Interviewer: The target is an outer membrane efflux protein from Anaerovirgula multivorans, possibly just one domain: MSITILIYPSVEISVRKAYMDMIDAYESVVMLEQTERQLQKAYDVTRVKYENGLGTNIELLEIVNQLKEIKLNKSKAQLGYNLANKQFEISYGVGLSSTP

The starting design is a 93-residue minibinder: SINFKLMKEFKKQVDKVIKKAKKVKKEKDKKKKEELQEELIEELNVALELQEPLLREALEEAEGDPEKRSAIHKFFLAEIQFFKKIFDEALNN

Structure prediction before any mutation:
């Protein structure tokens, strides 16, 4: 659906801000997913080394801590996207509900 | 018509979100704060899930009434803006 009907400038501003927030959140999620994949690979390599007596438990724990941080930040970005998407949908509906 | 139970459940969930957000903001320990943030994220997601059918049902009951539908959209938009404020204050900063 490509039709957007904006009755008031304040509705247009809300829709535009929500769209920009969605883009920002999406980019954050993509970047964090890439970082998570890199850390997961590092964890897998480090775990195998540790299991073969070639590394330390401290190295493994550090990667585990980094993975926890990235997963939390990804969850924050995903929620931010969800909120921006809902704001966009409802703001868009304000414009549409004023149309016969 | 449908859901005093759903509205009550949503109100209870919003109260949980508000209380958790206050705990997050007061917590100074990084690790404990992050644990509270994980809980707040889940509680906000549940609140958003409960809001969706409430909005849908309100709009269905107001079919054919543009002024009421506009007021419903504005009311639910204000709720989303409130949740975004909690997000910005407790999770994003």
């Amino acid at each position: 659906m490509s039709i957007t009907i904006l009755i008031y400038p304040s509705v247009e501003i809300s829709v535009r801000k929500a769209y920009m927030d969605m883009i920002d959140a999406y980019e954050s999620v993509v970047m964090l997913e890439q970082t998570e994949r890199q850390l997961q690979k590092a964890y897998d390599v480090t775990r195998v080394k540790y299991e073969n007596g070639l590394g330390t438990n401290i190295e493994l724990l550090e990667i585990v801590n980094q993975l926890k941080e990235i997963k939390l930040n990804k969850s924050k970005a995903q929620l931010g996207y969800n909120l921006a998407n809902k704001q966009f949908e409802i703001s868009y509906g304000v414009g549409l509900s004023s149309t016969p | 018509s449908i859901n005093f139970k759903l509205m009550k459940e949503f109100k209870k969930q919003v109260d949980k979100v508000i209380k958790k957000a206050k705990k997050v903001k007061k917590e100074k320990d990084k690790k404990k704060k992050e644990e509270l943030q994980e809980e707040l994220i889940e509680e906000l997601n549940v609140a958003l899930e409960l809001q969706e059918p409430l909005l849908r049902e309100a709009l269905e009951e107001a079919e054919g009434d543009p002024e009421k539908r506009s007021a419903i959209h504005k009311f639910f938009l204000a709720e989303i803006q409130f949740f975004k404020k909690i997000f910005d204050e407790a999770l994003n900063n």

Where do they meet?

Designer: The binder's second and third helices lie along a helical stretch of the target, where hydrophobic Leu72, Leu79, Leu83 and Ile90 sit among polar Glu69, Lys76, Lys86 and Gln87. Every structure and outcome here is computed, and none is measured. I mark target residues as such; all others are the binder's.

Interviewer: What happens to binding with K11E+F76A?

Designer: It probably improves. In helix 3, Phe76 only grazes target Ile90, whereas Ala76 nestles against it, so a smaller side chain may allow a closer fit. In helix 1, Glu11 gains a faint contact with target Ser2. Neither mutation can take sole credit, and both enter the parent sequence.

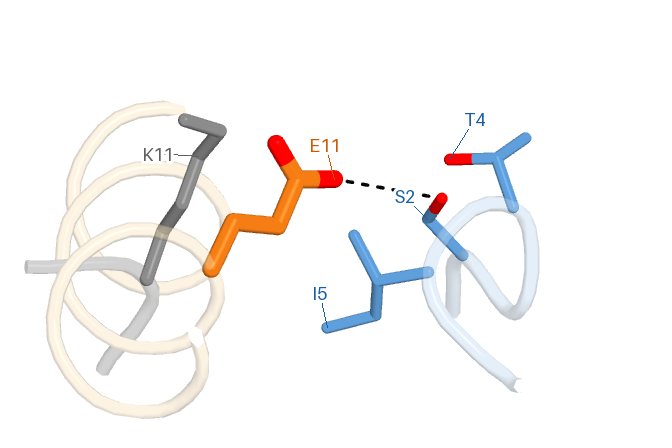
K11E near target Ser2, Thr4 and Ile5, with the old side chain gray, the new one orange and target residues blue. These views use one predicted model apiece and draw its polar contacts as dashes; some don't hold up in repeat predictions, and the text doesn't count them.

Interviewer: Explain what E38D+I80G does.

Designer: It is predicted to impair binding severely, and no reliable complex emerges. Glu38 only brushes target Leu72, but Ile80 rests against target Lys86 and Gln87. Glycine removes that side chain and tends to destabilize helices, making it the likelier culprit.

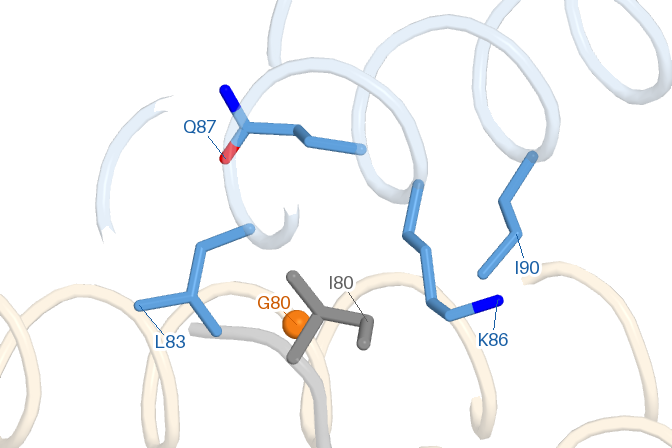
I80G overlaid on the parent's pose, near target Leu83, Lys86, Gln87 and Ile90.

Interviewer: L77Y+E89V: good idea or bad?

Designer: Bad; predicted affinity drops. Leu77 touches target Ile13, Gln87 and Ile90. Tyrosine adds a hydrogen bond to target Gln87 but loses target Ile13, and the binder shifts, perhaps to accommodate the ring. Position 89 stays off the interface.

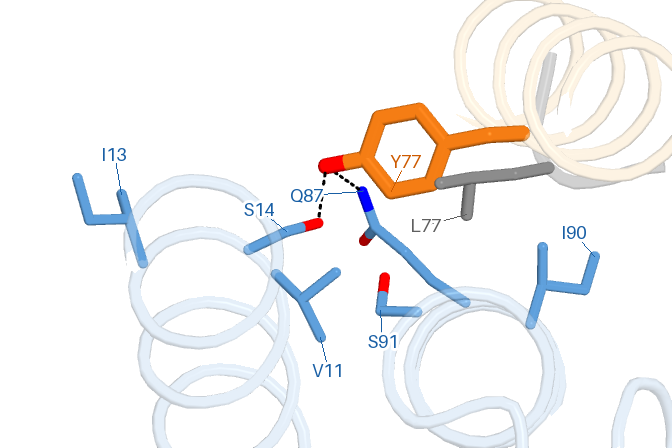
L77Y among target Ile13, Gln87 and Ile90.

Interviewer: What happens with E34K+E38S+L77V+F87M?

Designer: Binding probably deteriorates. Lys34 forms a salt bridge with target Glu69, and Ser38 still skims target Leu72. However, the shorter Val77 keeps only target Ile90. Met87 retains the phenylalanine's contacts with target Leu79, Gly80 and Leu83 but loses target Lys76, as does Gln37's hydrogen bond. These losses seem to outweigh the new charge pair.

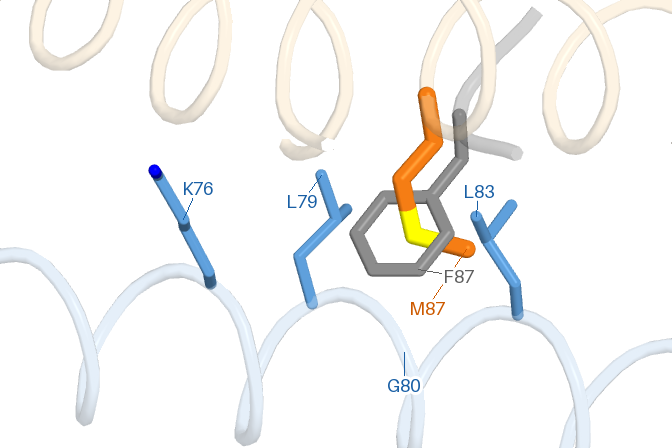
F87M beside target Lys76, Leu79, Gly80 and Leu83.

Interviewer: Explain the effect of E38D+L48R+F87R+L91F.

Designer: It sharply impairs predicted binding, leaving no dependable pose. Leu48 and Phe87 both cover target Leu83 and sit beside target Lys86 and Lys76, respectively. Arginines would bring positive charge to a greasy patch flanked by lysines, a plausible cause, though the other mutations may contribute.

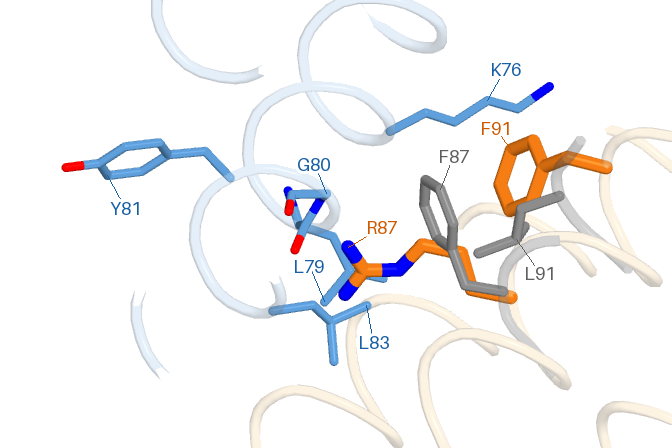
F87R+L91F overlaid on the parent's pose, near target Lys76, Leu79 and Leu83.

Interviewer: Is E52R+A78F+K84R+F87M a good idea?

Designer: No, modelled binding drops. Arg84 gains a salt bridge to target Asp21 and a hydrogen bond to target Gln87. Against that, Arg52 puts positive charge near target Lys86, Phe78 loses alanine's contact with target Ser10, and Met87 again gives up target Lys76.

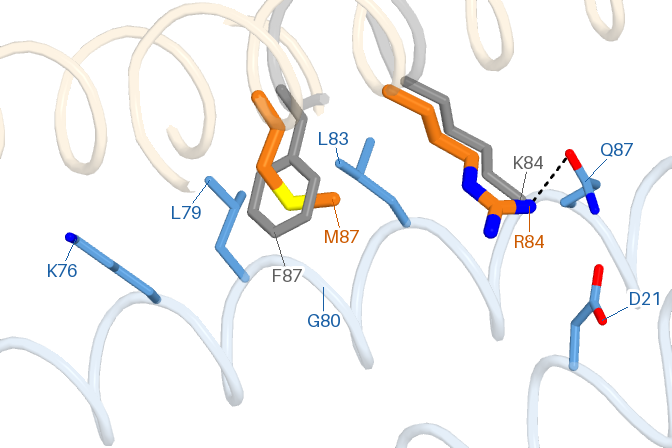
F87M+K84R with target Asp21, Lys76, Leu83 and Gln87.

Interviewer: What happens with L44F+L54A+A78G+E89K?

Designer: Binding probably stays level. Phe44 leans on target Leu79 as leucine does, and positions 54 and 89 make no lasting target contact. Gly78 trades target Ser10 for faint contacts with target Tyr8 and Pro9, while Phe83 gains target Leu83. The parent sequence stays.

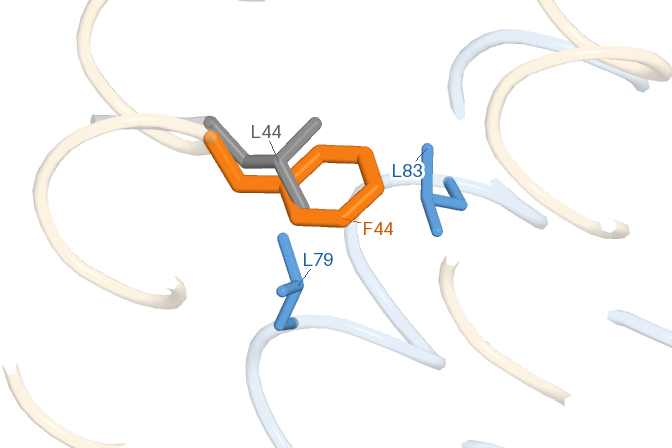
L44F beside target Leu79 and Leu83.

Interviewer: Explain what E38M+N45S+I80F+F82V does.

Designer: It greatly impairs predicted binding. Met38 gains hold on target Leu72 and Ser75, but Ser45 loses asparagine's hydrogen bond to target Asn82, and Val82 loses phenylalanine's contact with target Tyr8. Phe80 exchanges target Gln87 for Ile90, perhaps too bulky for its slot. The binder shifts, and Gln37's hydrogen bond breaks.

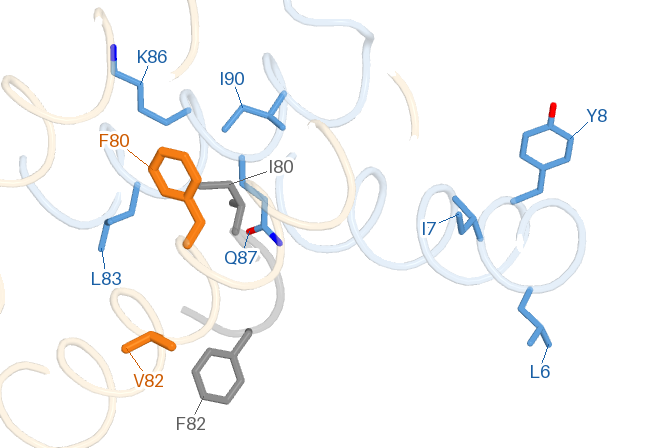
I80F+F82V with target Tyr8, Lys86, Gln87 and Ile90.

Interviewer: E11I+V14W: good or bad?

Designer: Bad, with a steep predicted drop. Helix 1 loses Glu11's light touch on target Ser2 and Val14's contact with target Ile5. Such small losses hardly explain the size of the drop; tryptophan might also disturb the binder's own packing.

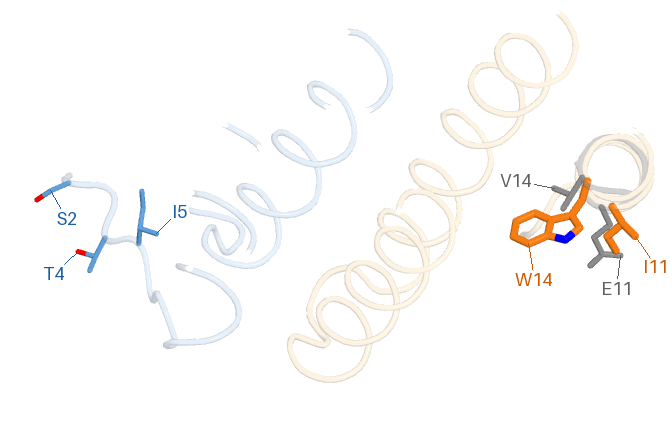
E11I+V14W near target Ser2, Thr4 and Ile5.

Interviewer: What happens with V14L+I80Q+Q81W+K84H?

Designer: Binding probably deteriorates badly, and the complex cannot be placed with confidence. In the parent, Gln81 hydrogen-bonds to the backbone of target Val11, which tryptophan is unlikely to reproduce. Polar glutamine also replaces the hydrophobic Ile80. Val14 and Lys84 touch target Ile5 and Leu83, so any of these mutations could matter.

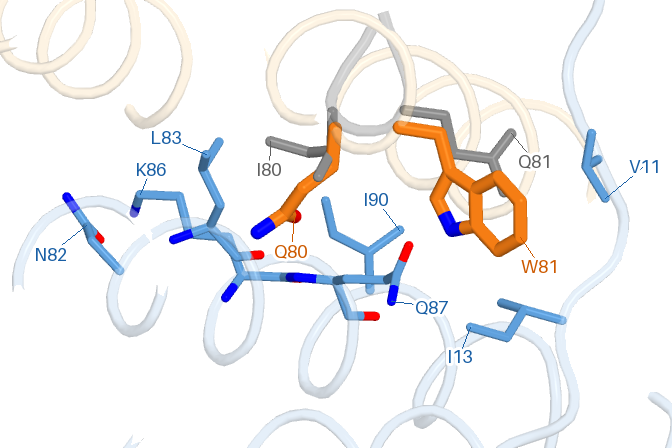
Q81W+I80Q overlaid on the parent's pose, near target Val11, Lys86 and Gln87.

Interviewer: Explain the effect of Q51W+F87I.

Designer: It strongly impairs modelled binding. Trp51 settles against target Lys86 and Ile90, where glutamine has little contact. But Ile87 keeps only target Leu79, losing target Lys76, Gly80 and Leu83, and Gln37's hydrogen bond disappears. Hydrophobicity alone seems insufficient at 87, where a broad ring covers more.

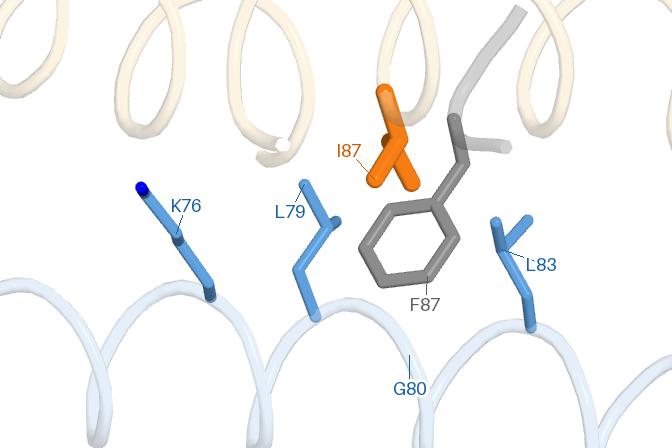
F87I beside target Lys76, Leu79, Gly80 and Leu83.

Interviewer: Q37K+F82V+K85F+L91Q: good idea or bad?

Designer: Bad; predicted affinity plunges, with no trustworthy pose. Lys37 would replace a hydrogen-bond partner of target Lys76 with a repelling charge, and Val82 removes the ring that meets target Tyr8. Lys85 and Leu91 have little or no target contact in this parent, so they are less obvious suspects.

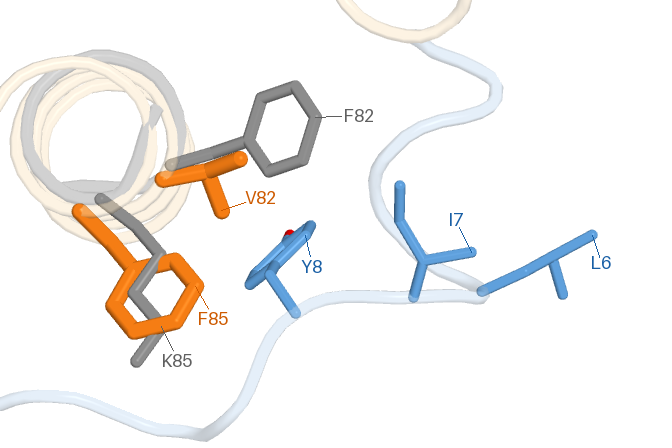
F82V+K85F near target Leu6, Ile7 and Tyr8.

Interviewer: What happens with L48W+E79D?

Designer: Binding probably deteriorates sharply, without a credible complex. Leu48 fits against target Asn82, Leu83 and Lys86, where tryptophan may be too large. Shortening Glu79 could also cost its contact with target Met1.

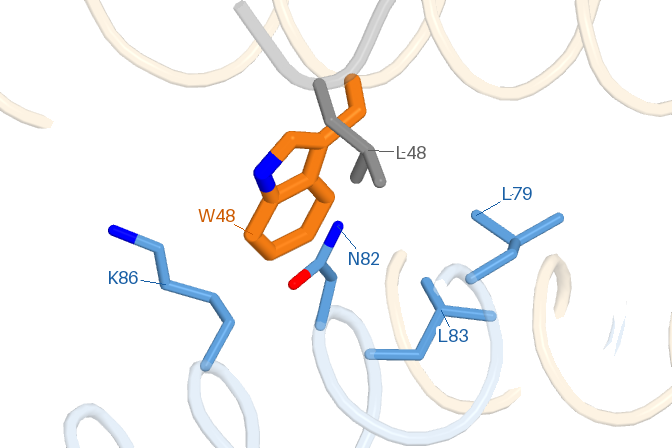
L48W near target Leu79, Asn82, Leu83 and Lys86.

Interviewer: Explain what E52D+H73R+F75K+K84M does.

Designer: It is predicted to enhance binding. Asp52 forms a salt bridge with target Lys86, which glutamate only grazes. Met84 keeps target Leu83 and adds target Gln87, offering an uncharged chain to that partly hydrophobic surface. Arg73 gives up histidine's contacts with target Ile90 and Val94, but keeps target Gly93 and hydrogen-bonds to target Ser97. Lys75 sheds a marginal contact with target Leu6. The credit can't be divided, and all four join the parent sequence.

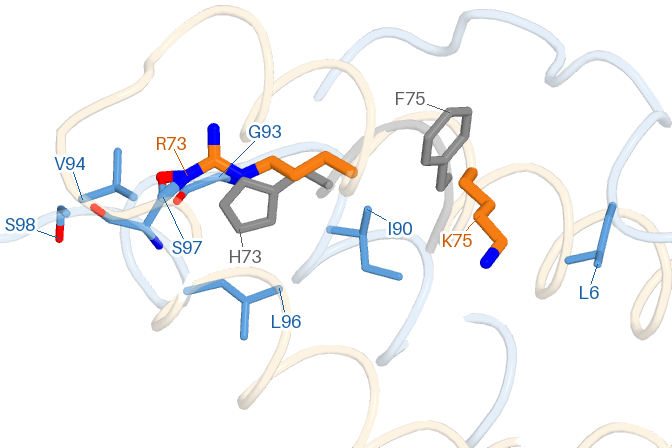
H73R+F75K with target Leu6, Gly93 and Ser97.

Interviewer: Is L59W+R69N+L77Y+F83M good or bad?

Designer: Bad; computed binding drops. Trp59 reaches target Ile90 and Val94, while Asn69 and Met83 make only glancing contacts. Tyr77 again hydrogen-bonds to target Gln87, but loses target Ile90. The binder shifts, as it does in the earlier tyrosine round, suggesting that leucine fits better.

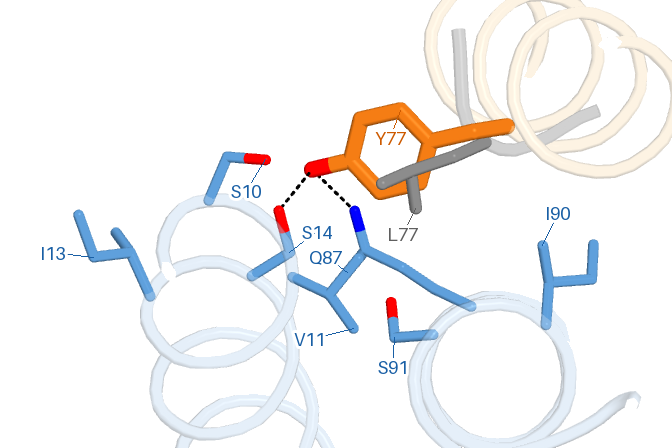
L77Y near target Ile13, Gln87 and Ile90.

Interviewer: What happens with I41V+Q51G+K74H+L91Y?

Designer: Binding probably deteriorates. Val41 keeps isoleucine's contacts with target Ser75, Lys76 and Leu79, and His74 brushes target Ser10 and Glu12. Tyr91 rests on target Lys76, but the hydrogen bonds to that lysine from Gln37 and the backbone at 91 both vanish. That may be the cost, along with a helix-weakening glycine at 51.

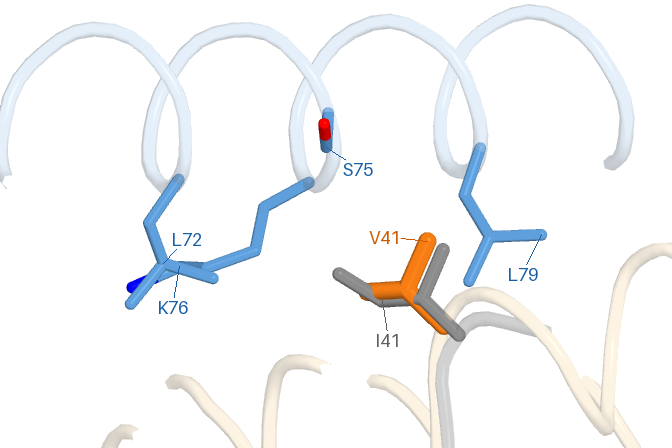
I41V beside target Ser75, Lys76 and Leu79.

Interviewer: Explain the effect of E11K+D52S+R73E+K74N.

Designer: It impairs predicted binding. Lys11 loses the contact Glu11 now makes with target Ile3. Ser52 reduces the salt bridge with target Lys86 to a hydrogen bond, and Glu73 loses the hydrogen bond to target Ser97. Asn74 stays clear of the target, so the other mutations seem likelier causes.

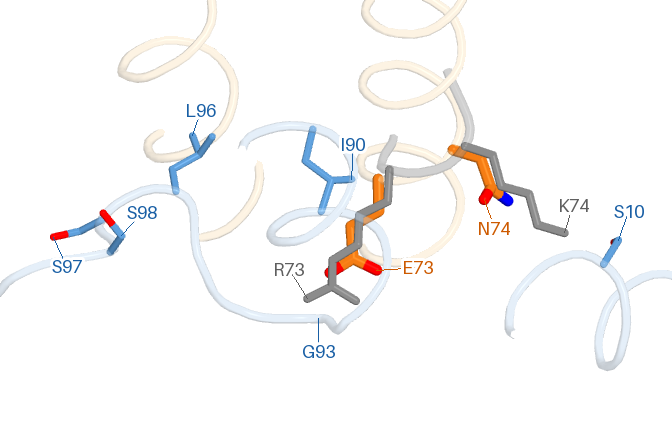
R73E+K74N near target Ser10, Gly93 and Ser97.

Interviewer: Which design comes out best overall?

Designer: The one carrying K11E+E52D+H73R+F75K+F76A+K84M. It is predicted to bind far better than the start, with a confidently modelled interface: SINFKLMKEFEKQVDKVIKKAKKVKKEKDKKKKEELQEELIEELNVALELQDPLLREALEEAEGDPEKRSAIRKKALAEIQFFMKIFDEALNN

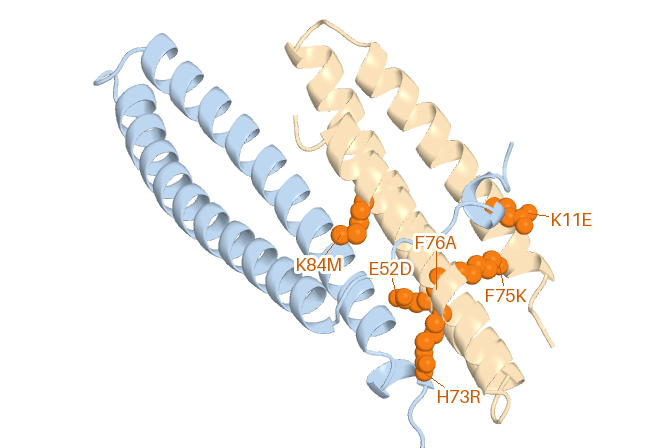
The final complex, with the target pale blue, the binder pale orange and side chains that differ from the start as orange spheres.

Interviewer: What does this target want from a binder?

Designer: The predictions favor a well-fitted hydrophobic strip. Ile41, Leu44, Leu48 and aromatic Phe87 cover the patch around target Leu79 and Leu83, while Leu77 and Ile80 supply medium-sized aliphatic chains near target Gln87 and Ile90. The best design adds small Ala76 against target Ile90 and uncharged Met84 against target Leu83.

Around that strip, they favor matched polar partners: Gln37 for target Lys76, Asp52 for target Lys86, Lys30 for target Glu69, Arg73 for target Ser97 and Gln81 for the backbone of target Val11. Glu11 and Val14 in helix 1 also seem worth keeping.

Since mutations always come in groups, the cautions are inferences. The predictions disfavor replacing Phe87, Ile80 or Leu77, putting bulk or charge at 48, placing positive charge beside target Lys76 or Lys86, and gaining a new contact at the expense of established ones.